Biochemist: The target is a Burkholderiales (S)-ureidoglycine aminohydrolase cupin domain-containing protein, or possibly one domain of it: MYCGVWRCEPGHWRIAFGPHEHELFTVLTGRCRVHAASGGWQEAGPGEALYLPPGFEGSFEVLEALTKTYAIVDRG

The starting binder is an antibody Fv: VH: QVQLVQSGAEVKKPGASVKVSCKASGYSISKYNLTWVRQAPGQGLEWMGWIDTYNGDTNYAQRLQGRVTMTTDTSTSTAYMELRSLRSDDTAVYYCARFPSQIILLSPNLTYPWGQGTLVTVSS VL: DIQMTQSPSSLSASVGDRVTITCRASQSIGTFLNWYQQKPGKAPKLLISAANRLQSGVPSRFSGSGSGTDFTLTISSLQPDDFATYYCQQNRNNPWTFGQGTKLEIK

A model of the two together, with the target as the first chain:
Amino acid sequence: MYCGVWRCEPGHWRIAFGPHEHELFTVLTGRCRVHAASGGWQEAGPGEALYLPPGFEGSFEVLEALTKTYAIVDRG
Amino acid sequence: QVQLVQSGAEVKKPGASVKVSCKASGYSISKYNLTWVRQAPGQGLEWMGWIDTYNGDTNYAQRLQGRVTMTTDTSTSTAYMELRSLRSDDTAVYYCARFPSQIILLSPNLTYPWGQGTLVTVSS
Amino acid sequence: DIQMTQSPSSLSASVGDRVTITCRASQSIGTFLNWYQQKPGKAPKLLISAANRLQSGVPSRFSGSGSGTDFTLTISSLQPDDFATYYCQQNRNNPWTFGQGTKLEIK
Repeated sequence: MYCGVWRCEPGHWRIAFGPHEHELFTVLTGRCRVHAASGGWQEAGPGEALYLPPGFEGSFEVLEALTKTYAIVDRG
Repeated sequence: QVQLVQSGAEVKKPGASVKVSCKASGYSISKYNLTWVRQAPGQGLEWMGWIDTYNGDTNYAQRLQGRVTMTTDTSTSTAYMELRSLRSDDTAVYYCARFPSQIILLSPNLTYPWGQGTLVTVSS
Repeated sequence: DIQMTQSPSSLSASVGDRVTITCRASQSIGTFLNWYQQKPGKAPKLLISAANRLQSGVPSRFSGSGSGTDFTLTISSLQPDDFATYYCQQNRNNPWTFGQGTKLEIK
């Protein structure tokens, strides 16, 4: 398991999780939007948490400079 | 409090078009994808497609491609599904609904409402 | 396209019974599987998302399990309100697809 605090300026990039890789994160400051390749998106601002399950494919968009706490598990 | 309210039942002849409305209340239509599903009498659920209510992107079932158009009007918080060149096998109850995405927001208040359904009958 | 096959297509059970409904995907869908309940004349209702996430207001006697290709919906002690048709649905890939449904009837 990997955990920590992460900060990023606005940007947008693709992400793809392996079959045993997943992430839980909570936004401290800023705003992000995560897009699923299968359709749909979910926005998160301060105090909101998102869970990205194993096998997730999509993209991560930082809308406002973001600070998040995260935990990443990859059991493969 | 979050609701999707659909337009009333319609009777159409083959070759006509139908446009079903779906009005969102208690939230902004542009905050979530919207999915259209239909169910023929006595049959299972058939996915018709989704529309990304933020940017207007769509994904339609292949068998409906070319006959279906999904749109939104954010000023009225209303989504529309238009099905053209109607056939008798298009007789069904049509639903709009908010479906769960692959991205899970951890919130006790998140709901996935369905509209009440709109019966469209296509008969000669 | 990913085919979703439910079994059984129908079953009869008594109040208090433990009921299990299965759903098999034609290829791996991870945990991207949802379960819906539908009563006659009503819109479907989401019960479970992401294979095992019970929705708010859904009784705890409902549970979901599985990943990959094989999934189950379990009702631990059947109540009168549970007689309905149940559908699984995958949202791993477009087009999204439903299982054929399982009709649960009172014995």

Where do they meet?

Structural biologist: Mainly along target strands within R33 to Q42 and E48 to L52, and the adjoining loops around S38 and P53 to E57. Heavy-chain CDR-H3 lies along a strand, while the light chain faces the loops. Numbering is sequential along each chain, not by an antibody scheme. All structures and binding outcomes here are computed, not measured. Each candidate is made from the template, the best design so far, and compared with it.

Biochemist: So if I introduce heavy-chain K31L, does predicted binding go down?

Structural biologist: Yes, it drops sharply. This CDR-H1 lysine only grazes target W41, and leucine makes no lasting contact, although heavy-chain L106 gains packing on target L24. These contacts don't explain so large a loss.

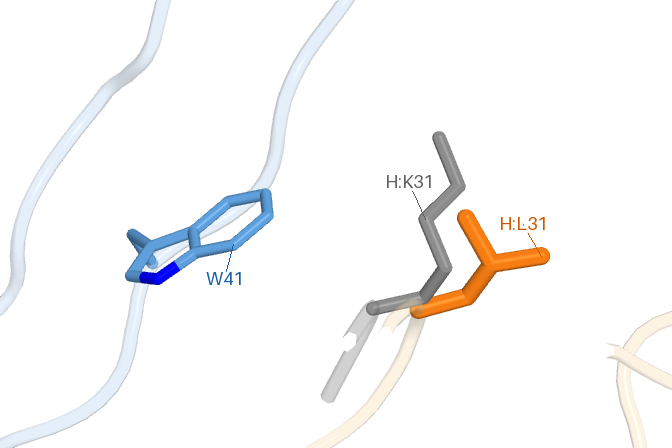
Heavy-chain K31L beside target W41, with the old side chain gray, the new one orange and the target blue. Dashes in these pictures mark polar contacts in a single prediction; only those that persist from model to model count as bonds in the text.

Biochemist: Does the heavy-chain L106T candidate show enhanced predicted affinity over the template?

Structural biologist: No, greatly diminished. In CDR-H3, the leucine rests against target A49, and their backbones share a hydrogen bond. With threonine, the complex can't be placed reliably. A small polar side chain may support that strand pairing poorly, but there are no trustworthy new contacts to check.

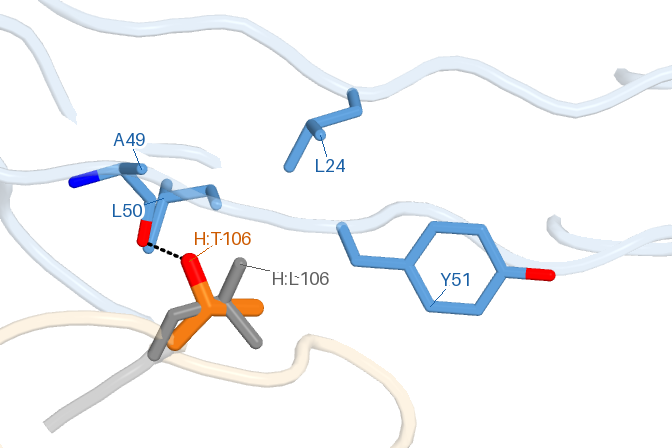
Heavy-chain L106T with target L24, A49, L50 and Y51.

Biochemist: Evaluate the effect of heavy-chain Y54H on affinity for the target.

Structural biologist: No discernible effect is predicted. The CDR-H2 tyrosine hydrogen-bonds to target R33 and lies against both R33 and W41. Histidine keeps the bond and the W41 contact, so a smaller polar ring seems sufficient. The template keeps tyrosine.

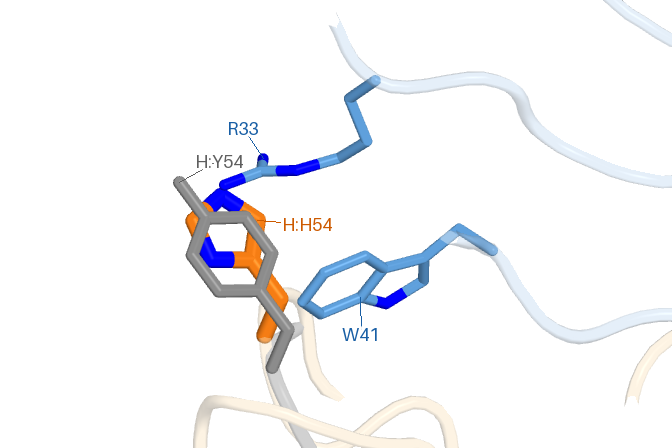
Heavy-chain Y54H with target R33 and W41.

Biochemist: If I introduce light-chain G30F, does predicted binding go down?

Structural biologist: No, it goes up, and this candidate becomes the template. The CDR-L1 glycine has no stable contact, whereas phenylalanine reaches target P19, P54 and G55. Proline rings and exposed glycine backbone suit an aromatic face, which probably explains the gain. Light-chain F32 also picks up target F56, and heavy-chain L106 picks up target L24.

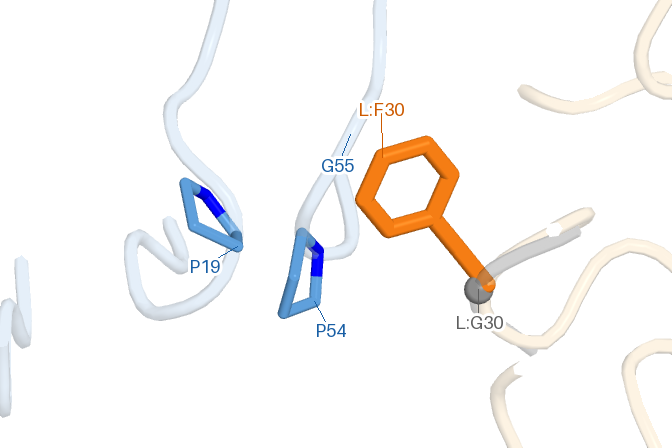
Light-chain G30F with target P19, P54 and G55.

Biochemist: Does heavy-chain I103V show enhanced predicted affinity over this new template?

Structural biologist: No, comparable, so isoleucine stays. It sits in a largely hydrophobic pocket, touching target V34, H35, A36, W41, Q42, L50, L52 and F56. The shorter valine gives up H35, A36 and W41, and heavy-chain Y54 loses its hydrogen bond to target R33. The remaining packing appears to be enough.

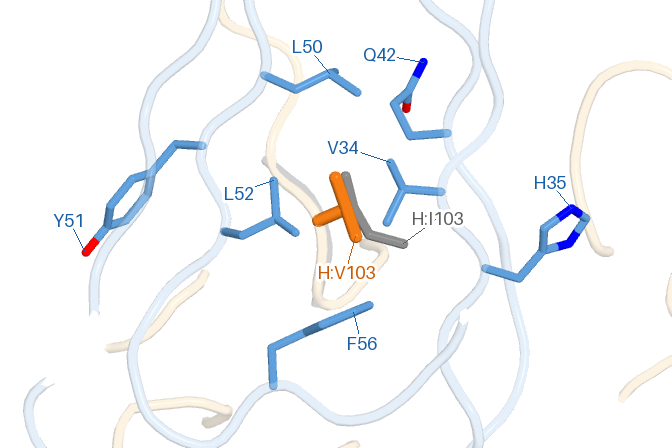
Heavy-chain I103V with target V34, Q42, L50, L52 and F56.

Biochemist: Evaluate the effect of light-chain T31S on affinity.

Structural biologist: There is no discernible effect on modelled affinity. Threonine and serine both just brush target P53 from CDR-L1, so the threonine methyl group probably contributes little. The mutation isn't kept.

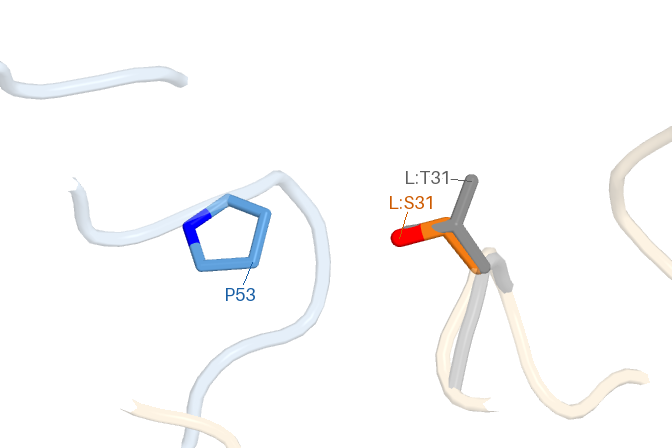
Light-chain T31S beside target P53.

Biochemist: So if I introduce heavy-chain I104F, does predicted binding go down?

Structural biologist: Yes, it falls steeply. Isoleucine lies against target Y51, with a hydrogen bond between their backbones. Phenylalanine keeps both interactions and adds target P53, so lost contacts aren't the explanation. Perhaps the bulky ring fits this paired stretch less comfortably than isoleucine, whose beta-branching favors an extended backbone.

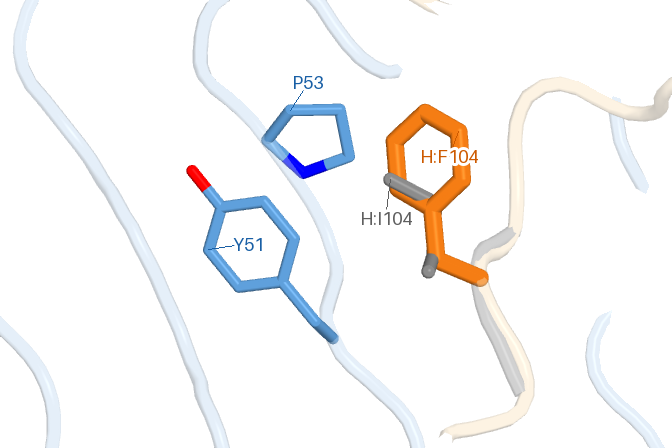
Heavy-chain I104F with target Y51 and P53.

Biochemist: Does the heavy-chain S30W candidate show enhanced affinity over the template?

Structural biologist: No, it is predicted to be comparable, and serine stays. Either residue at this CDR-H1 position has only a marginal brush with target W41. A large aromatic presumably adds little without a surface to settle on.

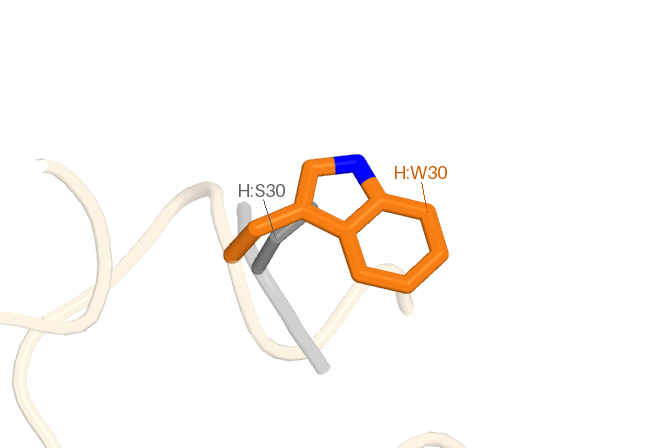
Heavy-chain S30W, with no target residue near enough to draw.

Biochemist: Evaluate the effect of heavy-chain I104Q on affinity.

Structural biologist: Predicted affinity decreases. Glutamine preserves the backbone bond and packing with target Y51. Heavy-chain Y54 loses its bond to target R33, but that also happens without penalty in heavy-chain I103V. More likely, a flexible polar side chain is a poor substitute for compact, hydrophobic isoleucine against the tyrosine.

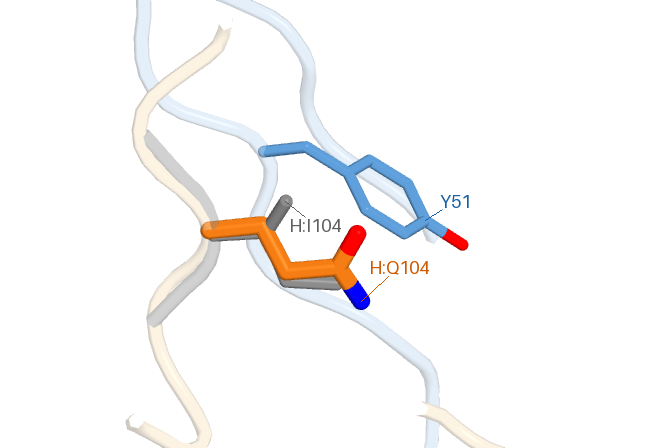
Heavy-chain I104Q beside target Y51.

Biochemist: And if I introduce heavy-chain I103L, does predicted binding go down?

Structural biologist: Yes, it drops. Leucine retains target V34, Q42, L52 and F56 but loses H35, A36, W41 and L50. The tolerated valine holds on to L50. Since leucine and isoleucine are the same size, I infer that this pocket selects for shape and prefers a branch at the beta carbon.

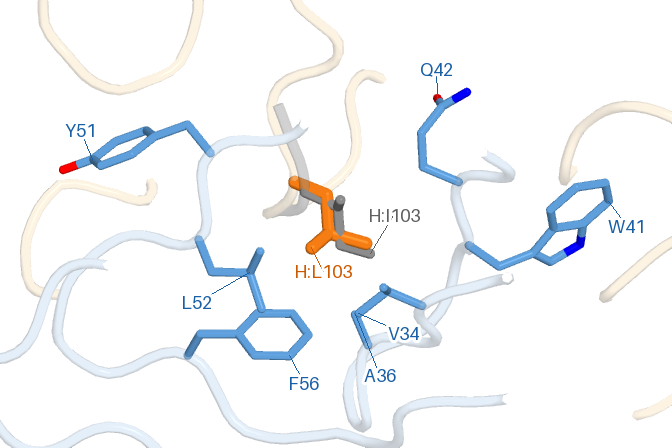
Heavy-chain I103L with target V34, A36, W41, Q42, L52 and F56.

Biochemist: How does heavy-chain L105E affect affinity for the target?

Structural biologist: It has no discernible predicted effect, so leucine stays. Glutamate lies against target Q42 and L50 as leucine does, perhaps using its methylene groups while the charge stays solvated. Nearby, heavy-chain I104 gains target P53, while heavy-chain Q102 and L106 lose target A36 and L24, respectively.

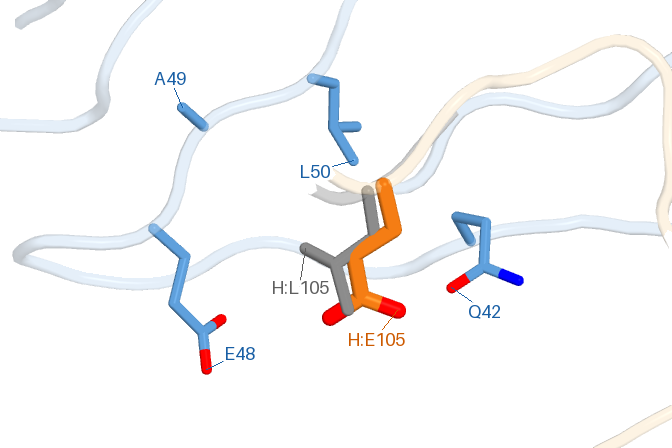
Heavy-chain L105E with target Q42, E48, A49 and L50.

Biochemist: Does heavy-chain I104L show enhanced predicted affinity over the template?

Structural biologist: No, diminished. The backbone bond and packing with target Y51 persist, and light-chain R53 now touches Y51 too, so the contacts don't account for it. Leucine, glutamine and phenylalanine all lack beta-branching, which suggests that isoleucine's shape matters here beyond its hydrophobicity.

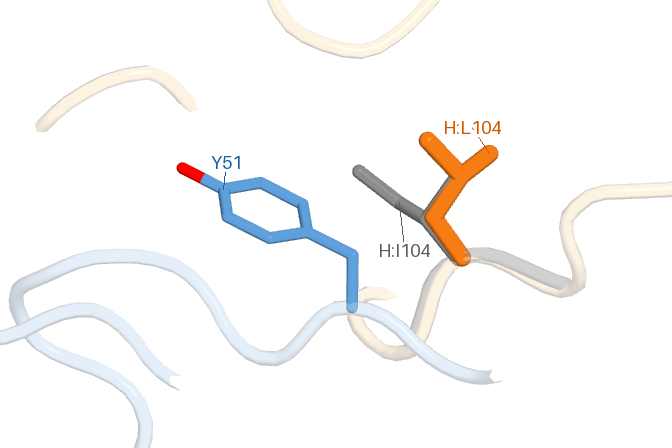
Heavy-chain I104L beside target Y51.

Biochemist: So if I introduce light-chain N91R, does predicted binding go down?

Structural biologist: No, it holds steady, and the template is unchanged. This CDR-L3 position keeps its backbone hydrogen bond to target S38, and arginine adds bonds to S38 and the G39 backbone. Light-chain R92 also gains packing on target E57. However, heavy-chain Y54 loses its bond to target R33 and heavy-chain I103 loses target W41, so the changes may cancel.

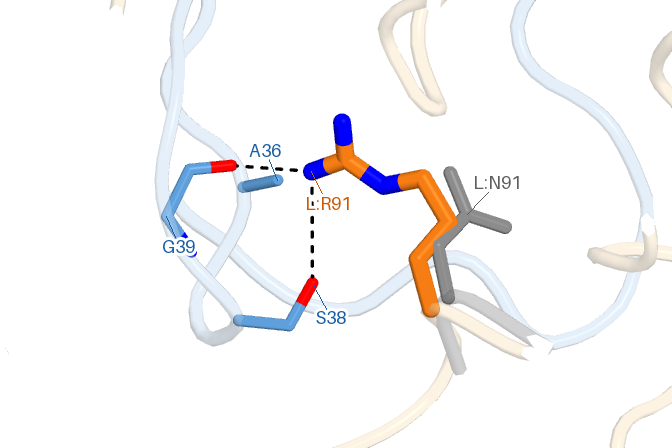
Light-chain N91R with target A36, S38 and G39.

Biochemist: Does the heavy-chain K31V candidate show enhanced affinity over the template?

Structural biologist: No, computed affinity is diminished. Valine, like lysine, only skims target W41, and light-chain W96 gains packing on target G39. Again the contacts offer no explanation. With both hydrophobic replacements faring badly, lysine may help through its charge or by influencing the loop's shape.

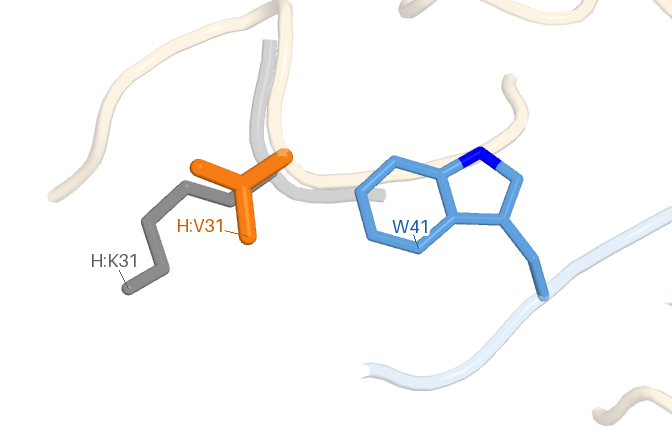
Heavy-chain K31V beside target W41.

Biochemist: Evaluate the effect of heavy-chain D52G on affinity.

Structural biologist: No discernible effect is expected, and the mutation isn't adopted. The CDR-H2 aspartate hydrogen-bonds to target W41, while glycine makes no persistent contact. That bond seems to bring little net benefit, possibly because partly burying a carboxylate has a cost.

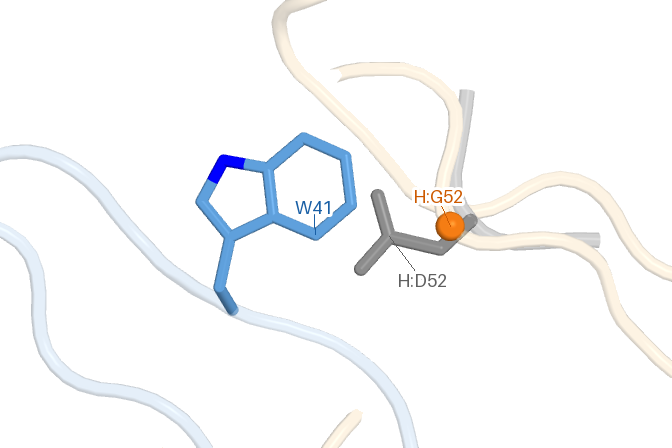
Heavy-chain D52G beside target W41.

Biochemist: If I introduce heavy-chain D52N, does predicted binding go down?

Structural biologist: No, it goes up, and the mutation joins light-chain G30F in the template. Asparagine rests against target W41 in place of aspartate's hydrogen bond, while heavy-chain Q102 loses contact with target A36. Glycine also removes the charge without a gain, so the benefit plausibly comes from being neutral while still covering the tryptophan.

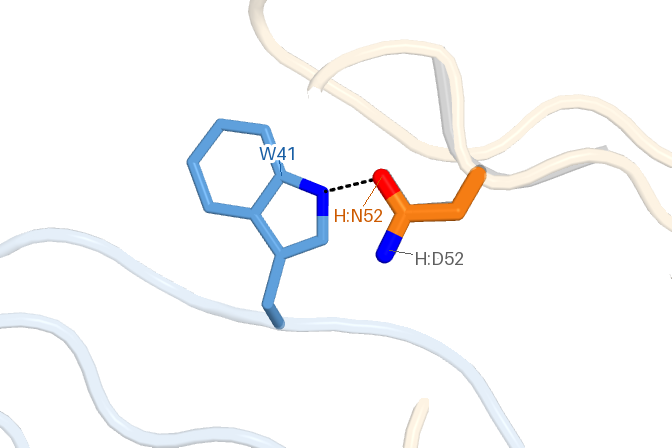
Heavy-chain D52N beside target W41.

Biochemist: Does light-chain W96L show enhanced predicted affinity over that template?

Structural biologist: No, comparable, so tryptophan stays. From CDR-L3, it hydrogen-bonds to the target S38 backbone and lies against G39, whereas leucine hardly reaches S38. Light-chain N94 shifts its hydrogen bond from the backbone of target S38 to that of A37, and light-chain R92 gains packing on target E57. These neighbors may compensate.

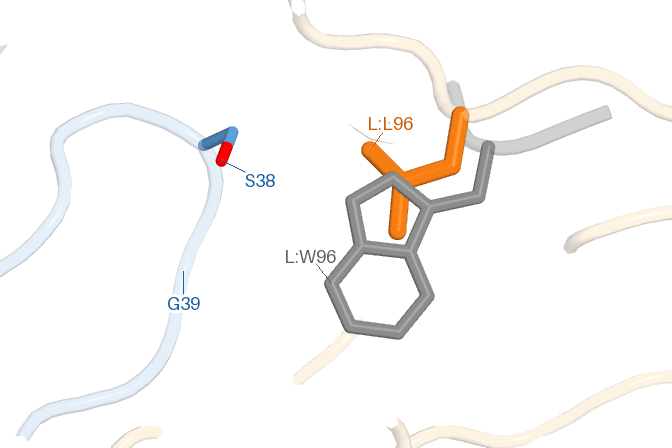
Light-chain W96L with target S38 and G39.

Biochemist: Evaluate the effect of light-chain T31S now that the template carries heavy-chain D52N.

Structural biologist: Again there is no discernible effect on predicted affinity. Both side chains make only glancing contact with target P53, consistent with a peripheral position, and threonine stays.

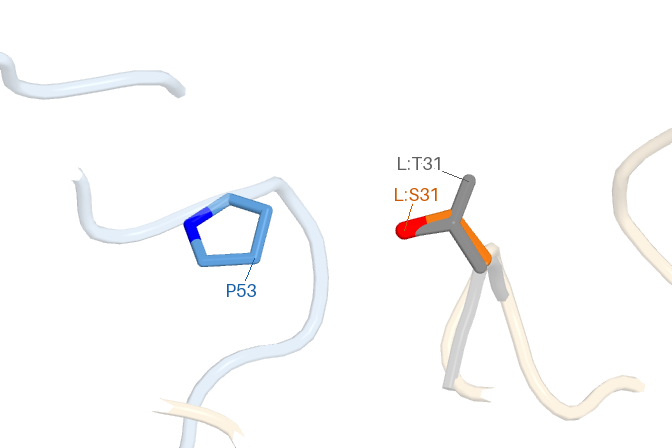
Light-chain T31S with target P53.

Biochemist: Which design comes out best overall?

Structural biologist: The one carrying light-chain G30F + heavy-chain D52N. It is predicted to bind far better than the starting antibody, with a confidently modelled interface. Its sequence is: VH: QVQLVQSGAEVKKPGASVKVSCKASGYSISKYNLTWVRQAPGQGLEWMGWINTYNGDTNYAQRLQGRVTMTTDTSTSTAYMELRSLRSDDTAVYYCARFPSQIILLSPNLTYPWGQGTLVTVSS VL: DIQMTQSPSSLSASVGDRVTITCRASQSIFTFLNWYQQKPGKAPKLLISAANRLQSGVPSRFSGSGSGTDFTLTISSLQPDDFATYYCQQNRNNPWTFGQGTKLEIK

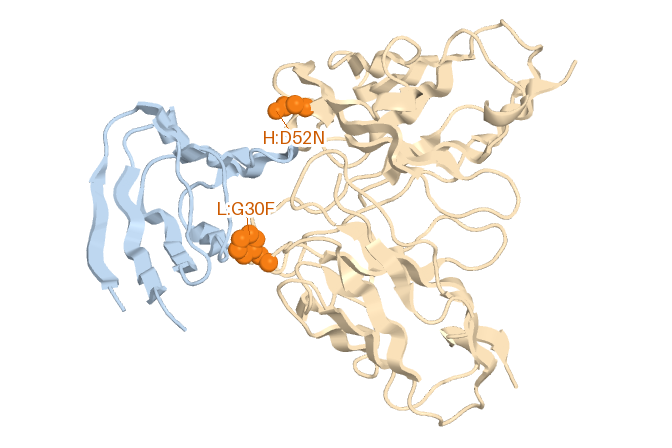
The whole final complex, target pale blue and binder pale orange, with light-chain G30F and heavy-chain D52N as orange spheres.

Biochemist: So what does this target want from a binder?

Structural biologist: The predictions favor a CDR-H3 that pairs with the target strand, through backbone bonds from heavy-chain I104 and L106 to target Y51 and A49. They prefer isoleucine at heavy-chain 104, leucine over threonine at 106, and isoleucine or valine at 103 for the pocket around target V34, L50, L52 and F56.

Around that core, they favor phenylalanine at light-chain 30, against target P19, P54 and G55, and neutral asparagine at heavy-chain 52, against target W41. Heavy-chain W50 and Q102 join CDR-L3 in hydrogen-bonding to target S38, and light-chain R92 forms a salt bridge with target E57. Heavy-chain 30, 54 and 105 and light-chain 31, 91 and 96 tolerate the replacements tried, without a predicted gain.

The predictions argue against leucine at heavy-chain 103, against phenylalanine, glutamine or leucine at 104, and against swapping heavy-chain K31 for leucine or valine, even though that lysine scarcely meets the target.